# Side-chain replacements in a nanobody against toxin CcdB

The target was toxin CcdB from Sphingopyxis.

Target sequence: MAQLDVFRTDEGEYLLDFQSDTLDHYNTRFVIPLVSPDHGPKLAERLNPVFAIDDEPMALYTQFALTVPVADLKYFVTSLSDQHYLVMSALDMLISGY

Starting nanobody, numbered sequentially along its chain: QVQLVESGGGLVQAGGSLRLSCAASGFDVEYADNYWYRQAPGKEREWVAAIYSRGGTRRYADSVKGRFTISRDNAKNTVYLQMNSLKPEDTAVYYCNVNFRLTKYLTLDYWGQGTQVTVSA

Folding the sequences together gives this model.
Amino acid sequence: MAQLDVFRTDEGEYLLDFQSDTLDHYNTRFVIPLVSPDHGPKLAERLNPVFAIDDEPMALYTQFALTVPVADLKYFVTSLSDQHYLVMSALDMLISGY
Amino acid sequence: QVQLVESGGGLVQAGGSLRLSCAASGFDVEYADNYWYRQAPGKEREWVAAIYSRGGTRRYADSVKGRFTISRDNAKNTVYLQMNSLKPEDTAVYYCNVNFRLTKYLTLDYWGQGTQVTVSA
Repeated sequence: MAQLDVFRTDEGEYLLDFQSDTLDHYNTRFVIPLVSPDHGPKLAERLNPVFAIDDEPMALYTQFALTVPVADLKYFVTSLSDQHYLVMSALDMLISGY
Repeated sequence: QVQLVESGGGLVQAGGSLRLSCAASGFDVEYADNYWYRQAPGKEREWVAAIYSRGGTRRYADSVKGRFTISRDNAKNTVYLQMNSLKPEDTAVYYCNVNFRLTKYLTLDYWGQGTQVTVSA
């Protein structure tokens, strides 16, 4: 697994793995939920970018980042590495307010 | 930002009716599970009714079945509680509630400020 890989859990929930590749020896990963925009709070521009995941729009709920067991990252779906600036911009907004 | 604002409470005689409204902003009521709870003085908050996303399945506490109806108006982004055949024991502050299960690890939970319903004998 690599930074910016998207996984699906057994429950069908989507998680973006944001943990650095240099920290891949822990049994947990720092992840950000990807959820249909219709099934959560209203999105904030820049903080909550929307990506196509399995041909569906999924919002990155950056402010609800969390740590999960590696075992729950069951099914690789795709990588967002080609869009890493949007993910980093969302994290910059969360951490710095810029 | 998610906000829920209840209205429509008041004083009513036993046997009467009231309709409570919960105006929602920051999400779409159509795609959320919406709930009504109530809390009488000196008692714990208790669940009253639910309307679930999608098919709009509705559930009620036994104490209100047949008397209360939960509904929603997606165009107005508002959830309603129609309360008929009101009894003094229905006296409480009524709260609307929404929660979002983002993952199995995280459920977001939001509450309105409440509206007082008082049923006189």

All structures were computed, and every statement about binding is a prediction from a modelled interface rather than a measurement.

## Y105→L

Predicted binding worsened with Y105→L. In the binder's third recognition loop, CDR3, Y105 had lain against target L66, V68, P69 and D72 and hydrogen-bonded to D72. The mutant could not be placed reliably on the target. Leucine retained hydrophobic character, so the missing ring or hydroxyl probably mattered.

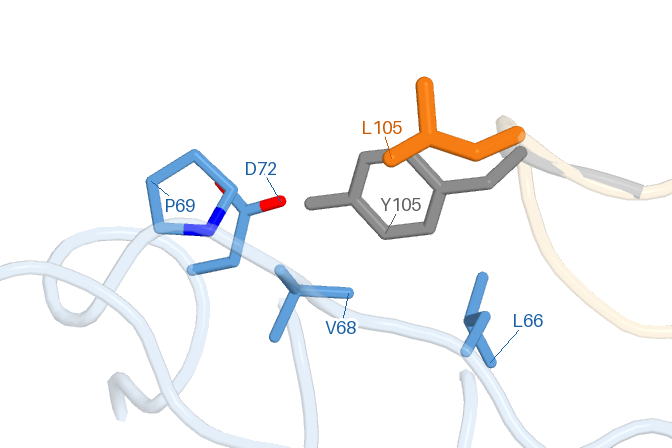
Y105→L is shown beside target L66, V68, P69 and D72, with the old side chain gray, the new one orange and target residues blue. Throughout, dashed lines are the polar contacts of just the one model drawn; a bond that most other predictions lack is treated as absent in the text.

## Y31→H and T103→D

The mutant with Y31→H and T103→D showed poorer computed binding. Binder Y31, in the first recognition loop, CDR1, had touched target D38, while T103 in CDR3 had met target L15 and P33. No dependable binding geometry emerged. Burying a carboxylate beside nonpolar residues may have been costly, although the two replacements were not separated.

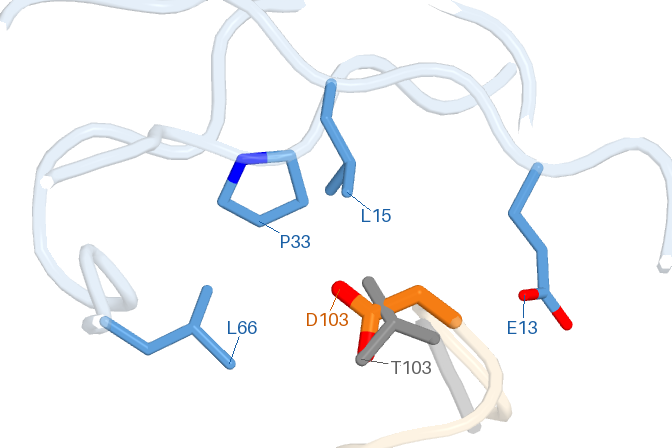
T103→D is shown near target E13, L15, P33 and L66.

## Y105→A

The predicted effect of Y105→A was weaker binding. A methyl group replaced the side chain that had spanned target L66, V68, P69 and D72, and the binder's placement became uncertain. Together with the leucine result, this suggested that the patch needed a broad side chain.

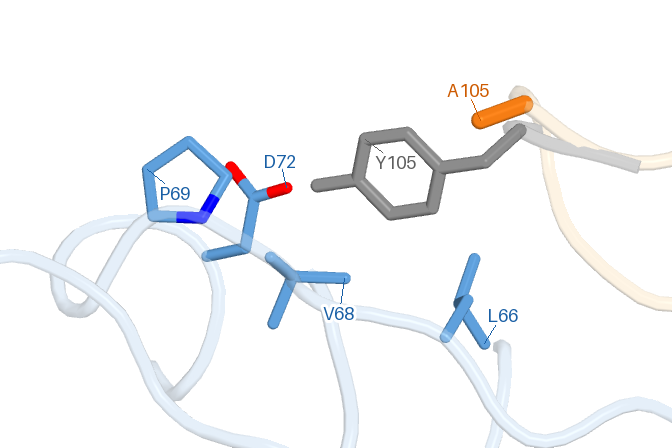
Y105→A is shown beside target L66, V68, P69 and D72.

## F100→V and L102→K

Given F100→V and L102→K, the mutant was expected to fall short of the running best. In CDR3, F100 had covered target H39, G40 and P41, and L102 had contacted target V35 and F64. Modelling gave no convincing complex. Either the lost ring or a charge facing hydrophobic residues could have been responsible.

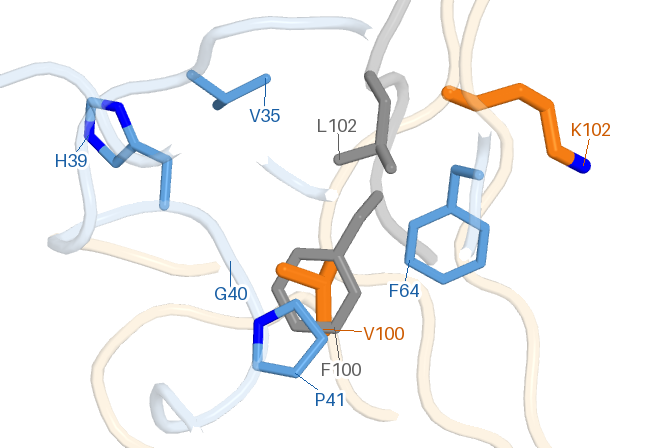
F100→V and L102→K are shown with target V35, H39, G40, P41 and F64.

## F27→P

F27→P was predicted to reduce affinity. F27 in CDR1 had only grazed target G40, so lost contact hardly explained the result or the mutant's uncertain placement. Proline restricts the backbone and lacks an amide hydrogen, and it may have distorted the loop.

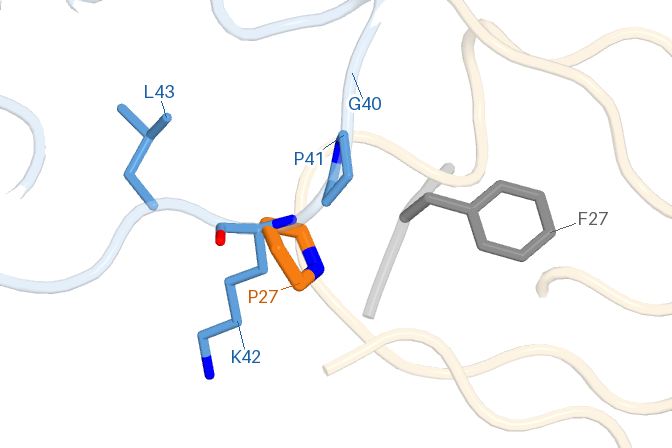
F27→P is overlaid on the earlier design's pose near target G40, P41, K42 and L43.

## G26→P and L106→F

Carrying G26→P and L106→F, the binder was expected to attach less firmly. G26 in CDR1 had formed a backbone-to-backbone hydrogen bond with target K42, and L106 in CDR3 had rested on target F64. The mutant had no well-defined position. Proline might have disturbed the bond, or phenylalanine might have crowded its site.

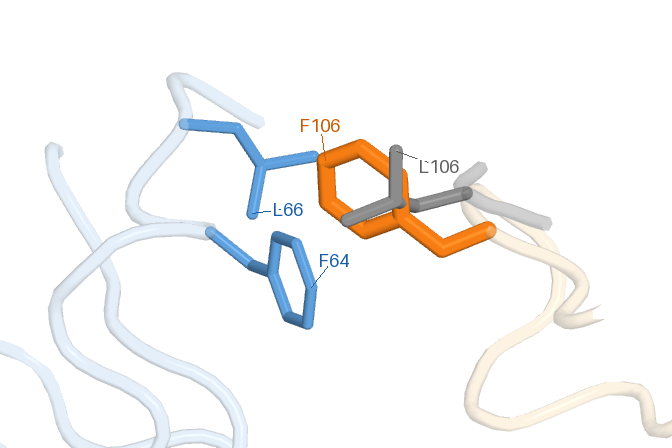
L106→F is shown beside target F64 and L66.

## Y31→S and L102→Y

Modelled binding worsened with Y31→S and L102→Y. The pair shortened the side chain facing target D38 and enlarged the one facing target V35 and F64. New contacts could not be assigned reliably, leaving both lost surface and excess bulk as possible causes.

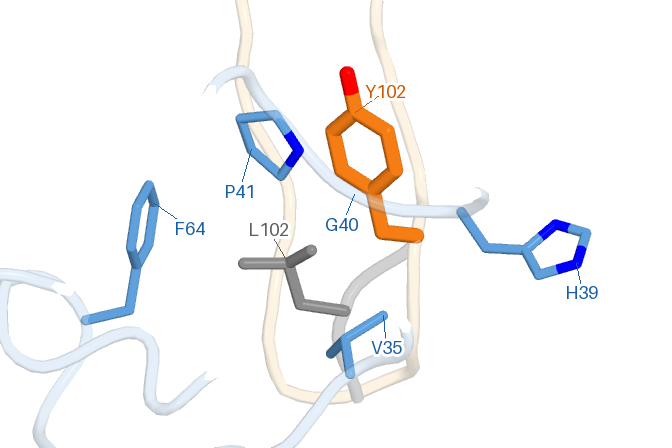
L102→Y is shown among target V35, H39, G40, P41 and F64.

## G26→Y and T103→P

The mutant with G26→Y and T103→P showed poorer predicted binding. Binder G26 had bonded to the backbone of target K42, and binder T103 had touched target L15 and P33. The new arrangement was unresolved. Both replacements narrowed the backbone shapes available, which may have strained either loop.

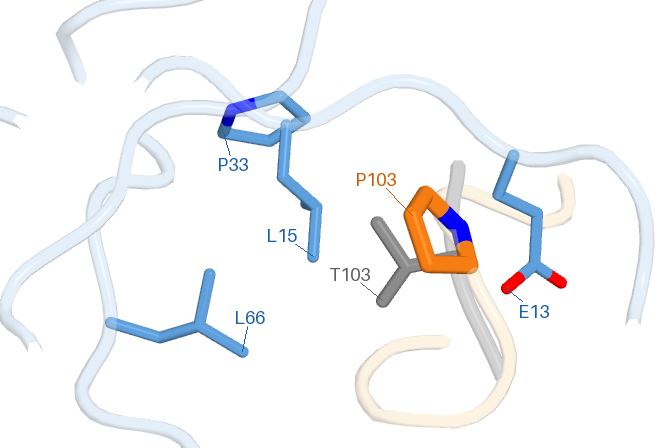
T103→P is shown near target E13, L15, P33 and L66.

## L102→M and L106→M

L102→M and L106→M together left computed binding about the same. Binder M102 kept target V35 and F64 and reached Y61, while binder M106 kept target F64 and reached L66. Flexible nonpolar chains appeared acceptable, but the added contacts brought no evident gain, and the starting design remained the running best.

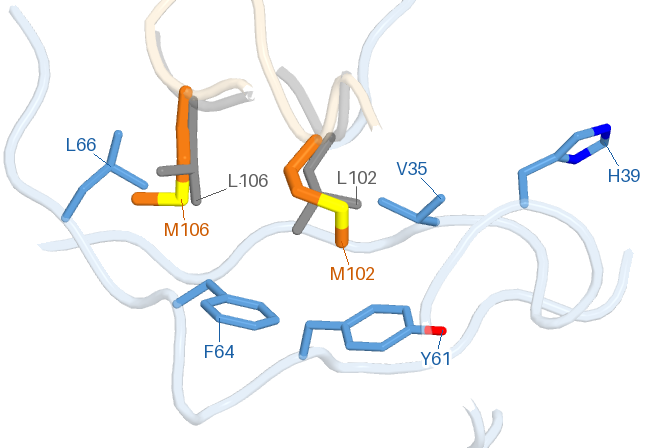
L102→M and L106→M are shown with target V35, H39, Y61, F64 and L66.

## L102→Y and K104→V

Given L102→Y and K104→V, the mutant was expected to bind less well than the running best. K104 in CDR3 had formed salt bridges with target E11 and D72, which valine could not supply. No trustworthy complex was obtained. Tyrosine facing target V35 and F64 had also featured in an earlier setback, so the lost charge could not take sole blame.

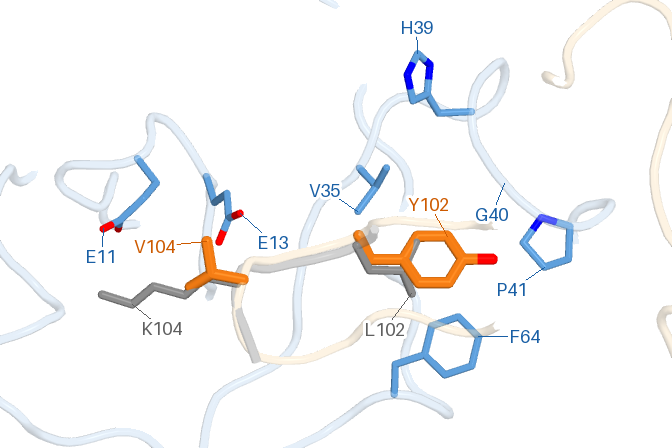
L102→Y and K104→V are shown with target residues including E11, E13, V35 and F64.

## F27→Y and T103→A

The pair F27→Y and T103→A was predicted to be roughly affinity-neutral. Binder Y27 brushed target P41 and K42 as well as G40, while binder A103 exchanged threonine's packing against target L15 and P33 for glancing contact with E13 and L15. Binder L102 gained target P33 and Y61, and binder Y105 lost target L66. These shifts may have offset one another, and neither replacement was kept.

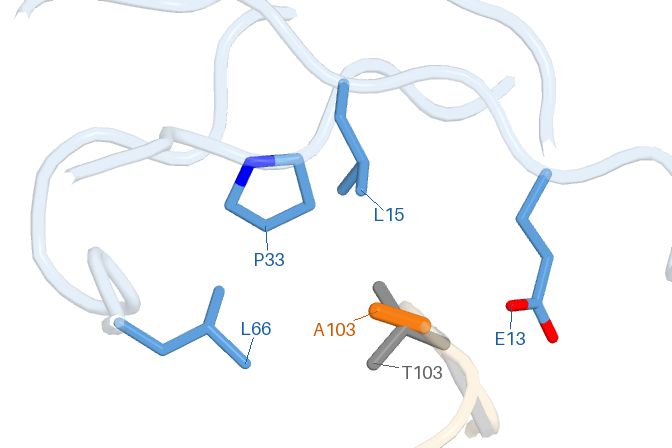
T103→A is shown near target E13, L15, P33 and L66.

## D28→N and T103→I

Carrying D28→N and T103→I, the binder was predicted to attach more firmly, and it became the running best. In CDR1, D28 had made no steady contact, whereas N28 hydrogen-bonded to the backbone of target D38. Binder I103 kept target P33 and exchanged L15 for E13 and L66. Framework V2 lost target P41, and binder F100 lost target H39.

Asparagine can donate a hydrogen bond where aspartate cannot, and isoleucine preserves threonine's branching with more nonpolar surface. Either could have supplied the gain.

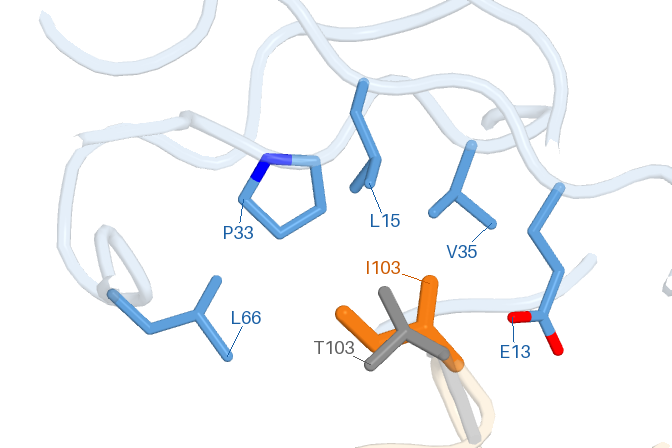
T103→I is shown among target E13, L15, P33, V35 and L66.

## L106→I

Predicted binding improved with L106→I, which joined N28 and I103 in the running best. Both isomers lay against target F64, and binder I103 lost its contact with target L66, so the contacts did not explain the gain. Branching nearer the backbone may have suited the loop's shape.

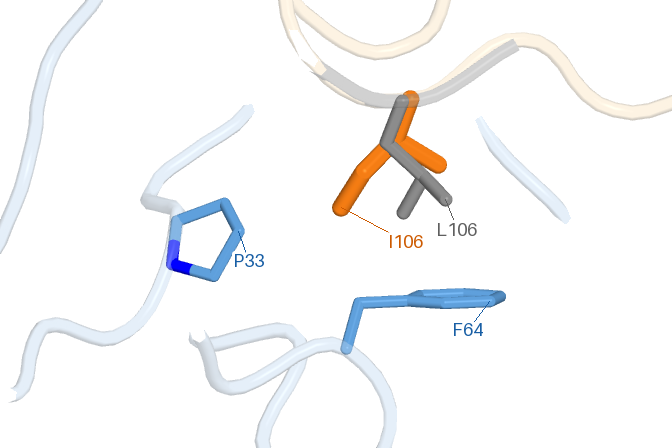
L106→I is shown beside target P33 and F64.

## F100→L and Y105→W

The mutant with F100→L and Y105→W showed better computed binding, and both replacements were carried forward. Binder L100 preserved the contacts with target G40 and P41. Binder W105 gave up tyrosine's hydrogen bond to target D72, but still lay against L66, V68 and D72 and extended to T9 and L15. Binder I103 regained target L66. Wider coverage by the indole ring was a plausible cause, though it was not isolated from F100→L.

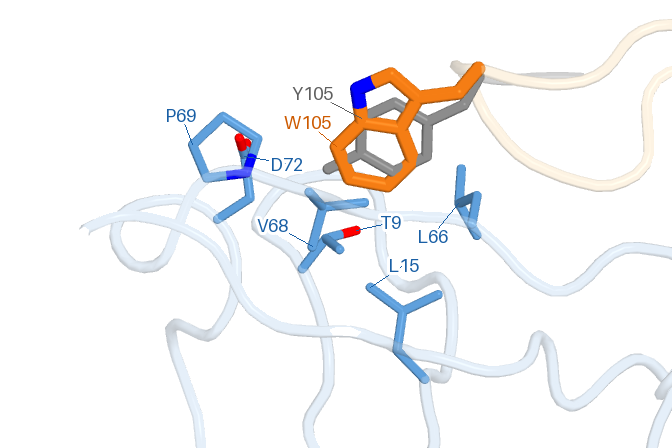
Y105→W is shown with target T9, L15, L66, V68, P69 and D72.

## R101→H

R101→H made predicted binding neither clearly stronger nor weaker, and it was not kept. R101 in CDR3 had formed a salt bridge with target E13. Histidine found no lasting partner, while binder K104 gained packing against that glutamate. The bridge may have contributed little, or the new contact may have compensated.

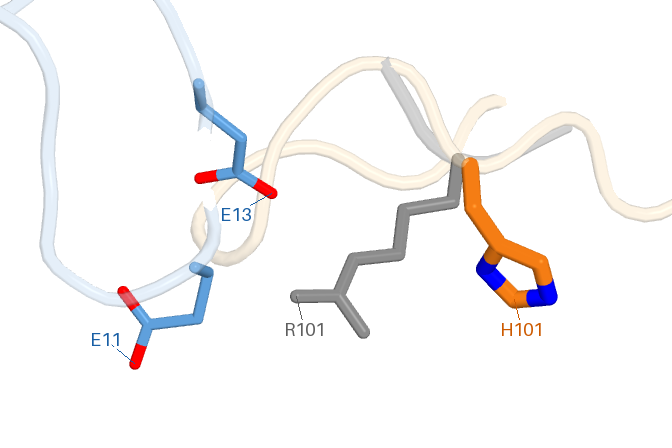
R101→H is shown near target E11 and E13.

## F27→W and L108→F

Given F27→W and L108→F, the mutant was expected to fall far short of the running best. Binder W27 pressed against target G40 and P41, which phenylalanine had only skimmed. In CDR3, F108 kept target F64 but lost leucine's contact with P41, and binder L100 lost target G40. The larger rings may have disrupted the fit around this target loop.

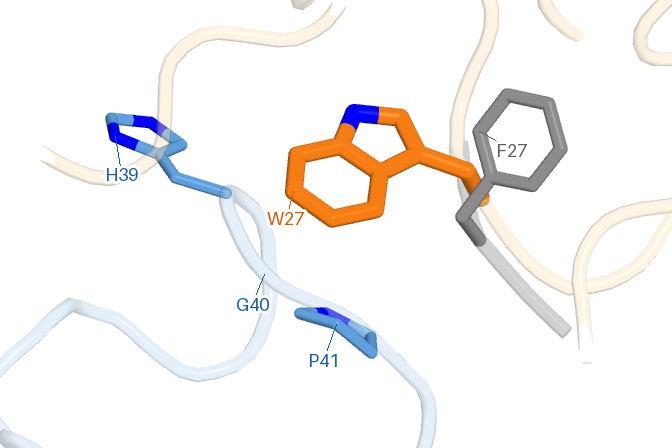
F27→W is shown beside target H39, G40 and P41.

## N28→H and L102→R

N28→H with L102→R was predicted to reduce affinity greatly. Binder N28 had bonded to the backbone of target D38, and binder L102 had sat against target V35 and F64. The mutant could not be positioned with any assurance. As with lysine earlier, a charge at this hydrophobic site was a likely liability, although histidine may also have contributed.

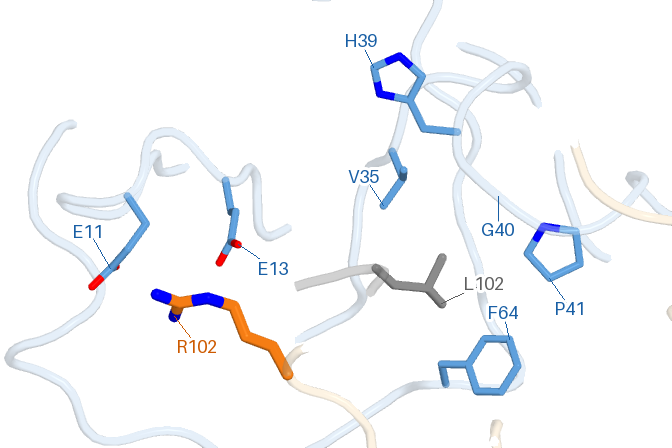
L102→R is overlaid on the earlier design's pose among target residues including E11, E13, V35 and F64.

## N28→S and I106→L

Carrying N28→S and I106→L, the binder was expected to attach less firmly. The shorter serine lost the hydrogen bond and scarcely reached target D38. Binder I106, which in the running best touched target F64 and L66, gave way to a leucine touching only F64, while binder L102 gained target P41. Reversing the favorable L106→I probably contributed, so the cost of serine alone remained unknown.

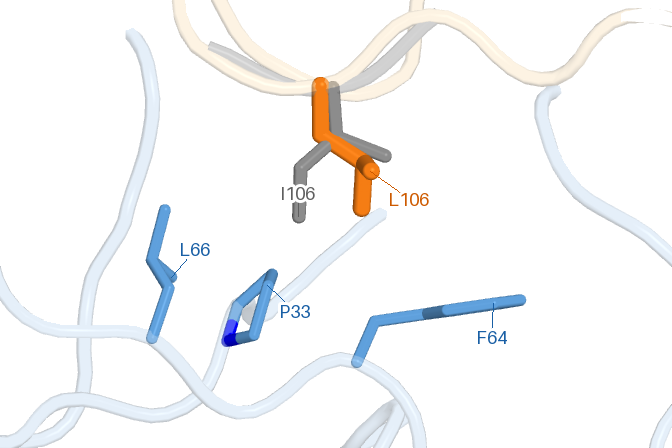
I106→L is shown beside target P33, F64 and L66.

## L108→V

Modelled binding worsened with L108→V. Leucine had spanned target P41 and F64, but the shorter valine reached only F64. Binder L102 picked up target P41, apparently without making good the loss. Phenylalanine at binder position 108 had lost the same contact, suggesting that leucine's reach and shape both mattered.

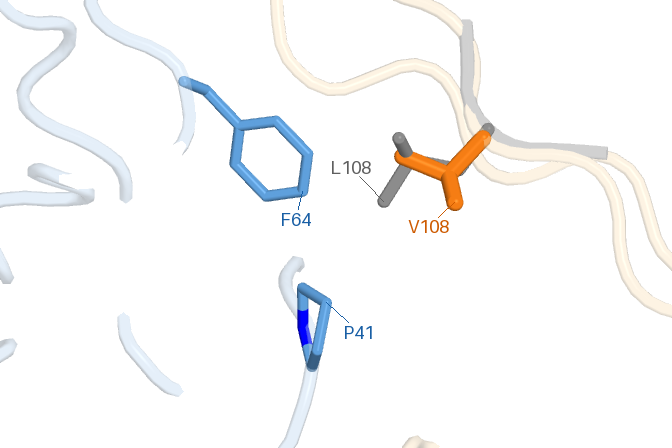
L108→V is shown beside target P41 and F64.

## The design with D28→N, F100→L, T103→I, Y105→W and L106→I

The overall best design carried these five replacements. It was predicted to bind far better than the starting nanobody, and its interface was modelled with confidence.

Final sequence: QVQLVESGGGLVQAGGSLRLSCAASGFNVEYADNYWYRQAPGKEREWVAAIYSRGGTRRYADSVKGRFTISRDNAKNTVYLQMNSLKPEDTAVYYCNVNLRLIKWITLDYWGQGTQVTVSA

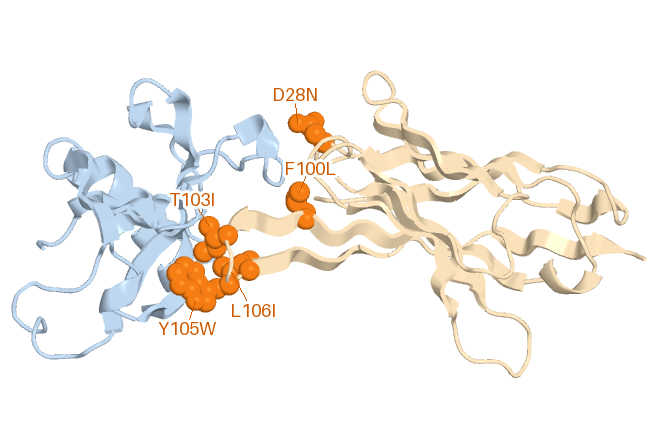
The whole final complex is shown with the target pale blue, the binder pale orange and the side chains that differ from the start as orange spheres.

## What the predictions favored

CDR3 carried most of the interface, and the predictions favored nonpolar side chains of particular shapes there. Binder position 105 suited a large aromatic, with tryptophan covering target T9, L15, L66, V68 and D72. Around target F64, the preferred binder residues were leucine at 102, isoleucine at 106 and leucine at 108, the last also reaching target P41. Methionines at 102 and 106 together matched the original leucines. Binder I103 against target P33 and L66, and binder L100 against target G40 and P41, each belonged to a favorable pair.

Polar contacts completed the site. Binder K104 offered a positive charge to target E11 and D72, while binder G26 and N28 bonded to the target backbone at K42 and D38, though none was varied alone. The salt bridge from binder R101 appeared dispensable.

The predictions argued most directly against leucine or alanine at binder position 105, valine at 108 and proline at 27. Paired replacements added more tentative warnings against a positive charge or tyrosine at 102, aspartate or proline at 103, replacing G26 or K104, and combining larger rings at 27 and 108.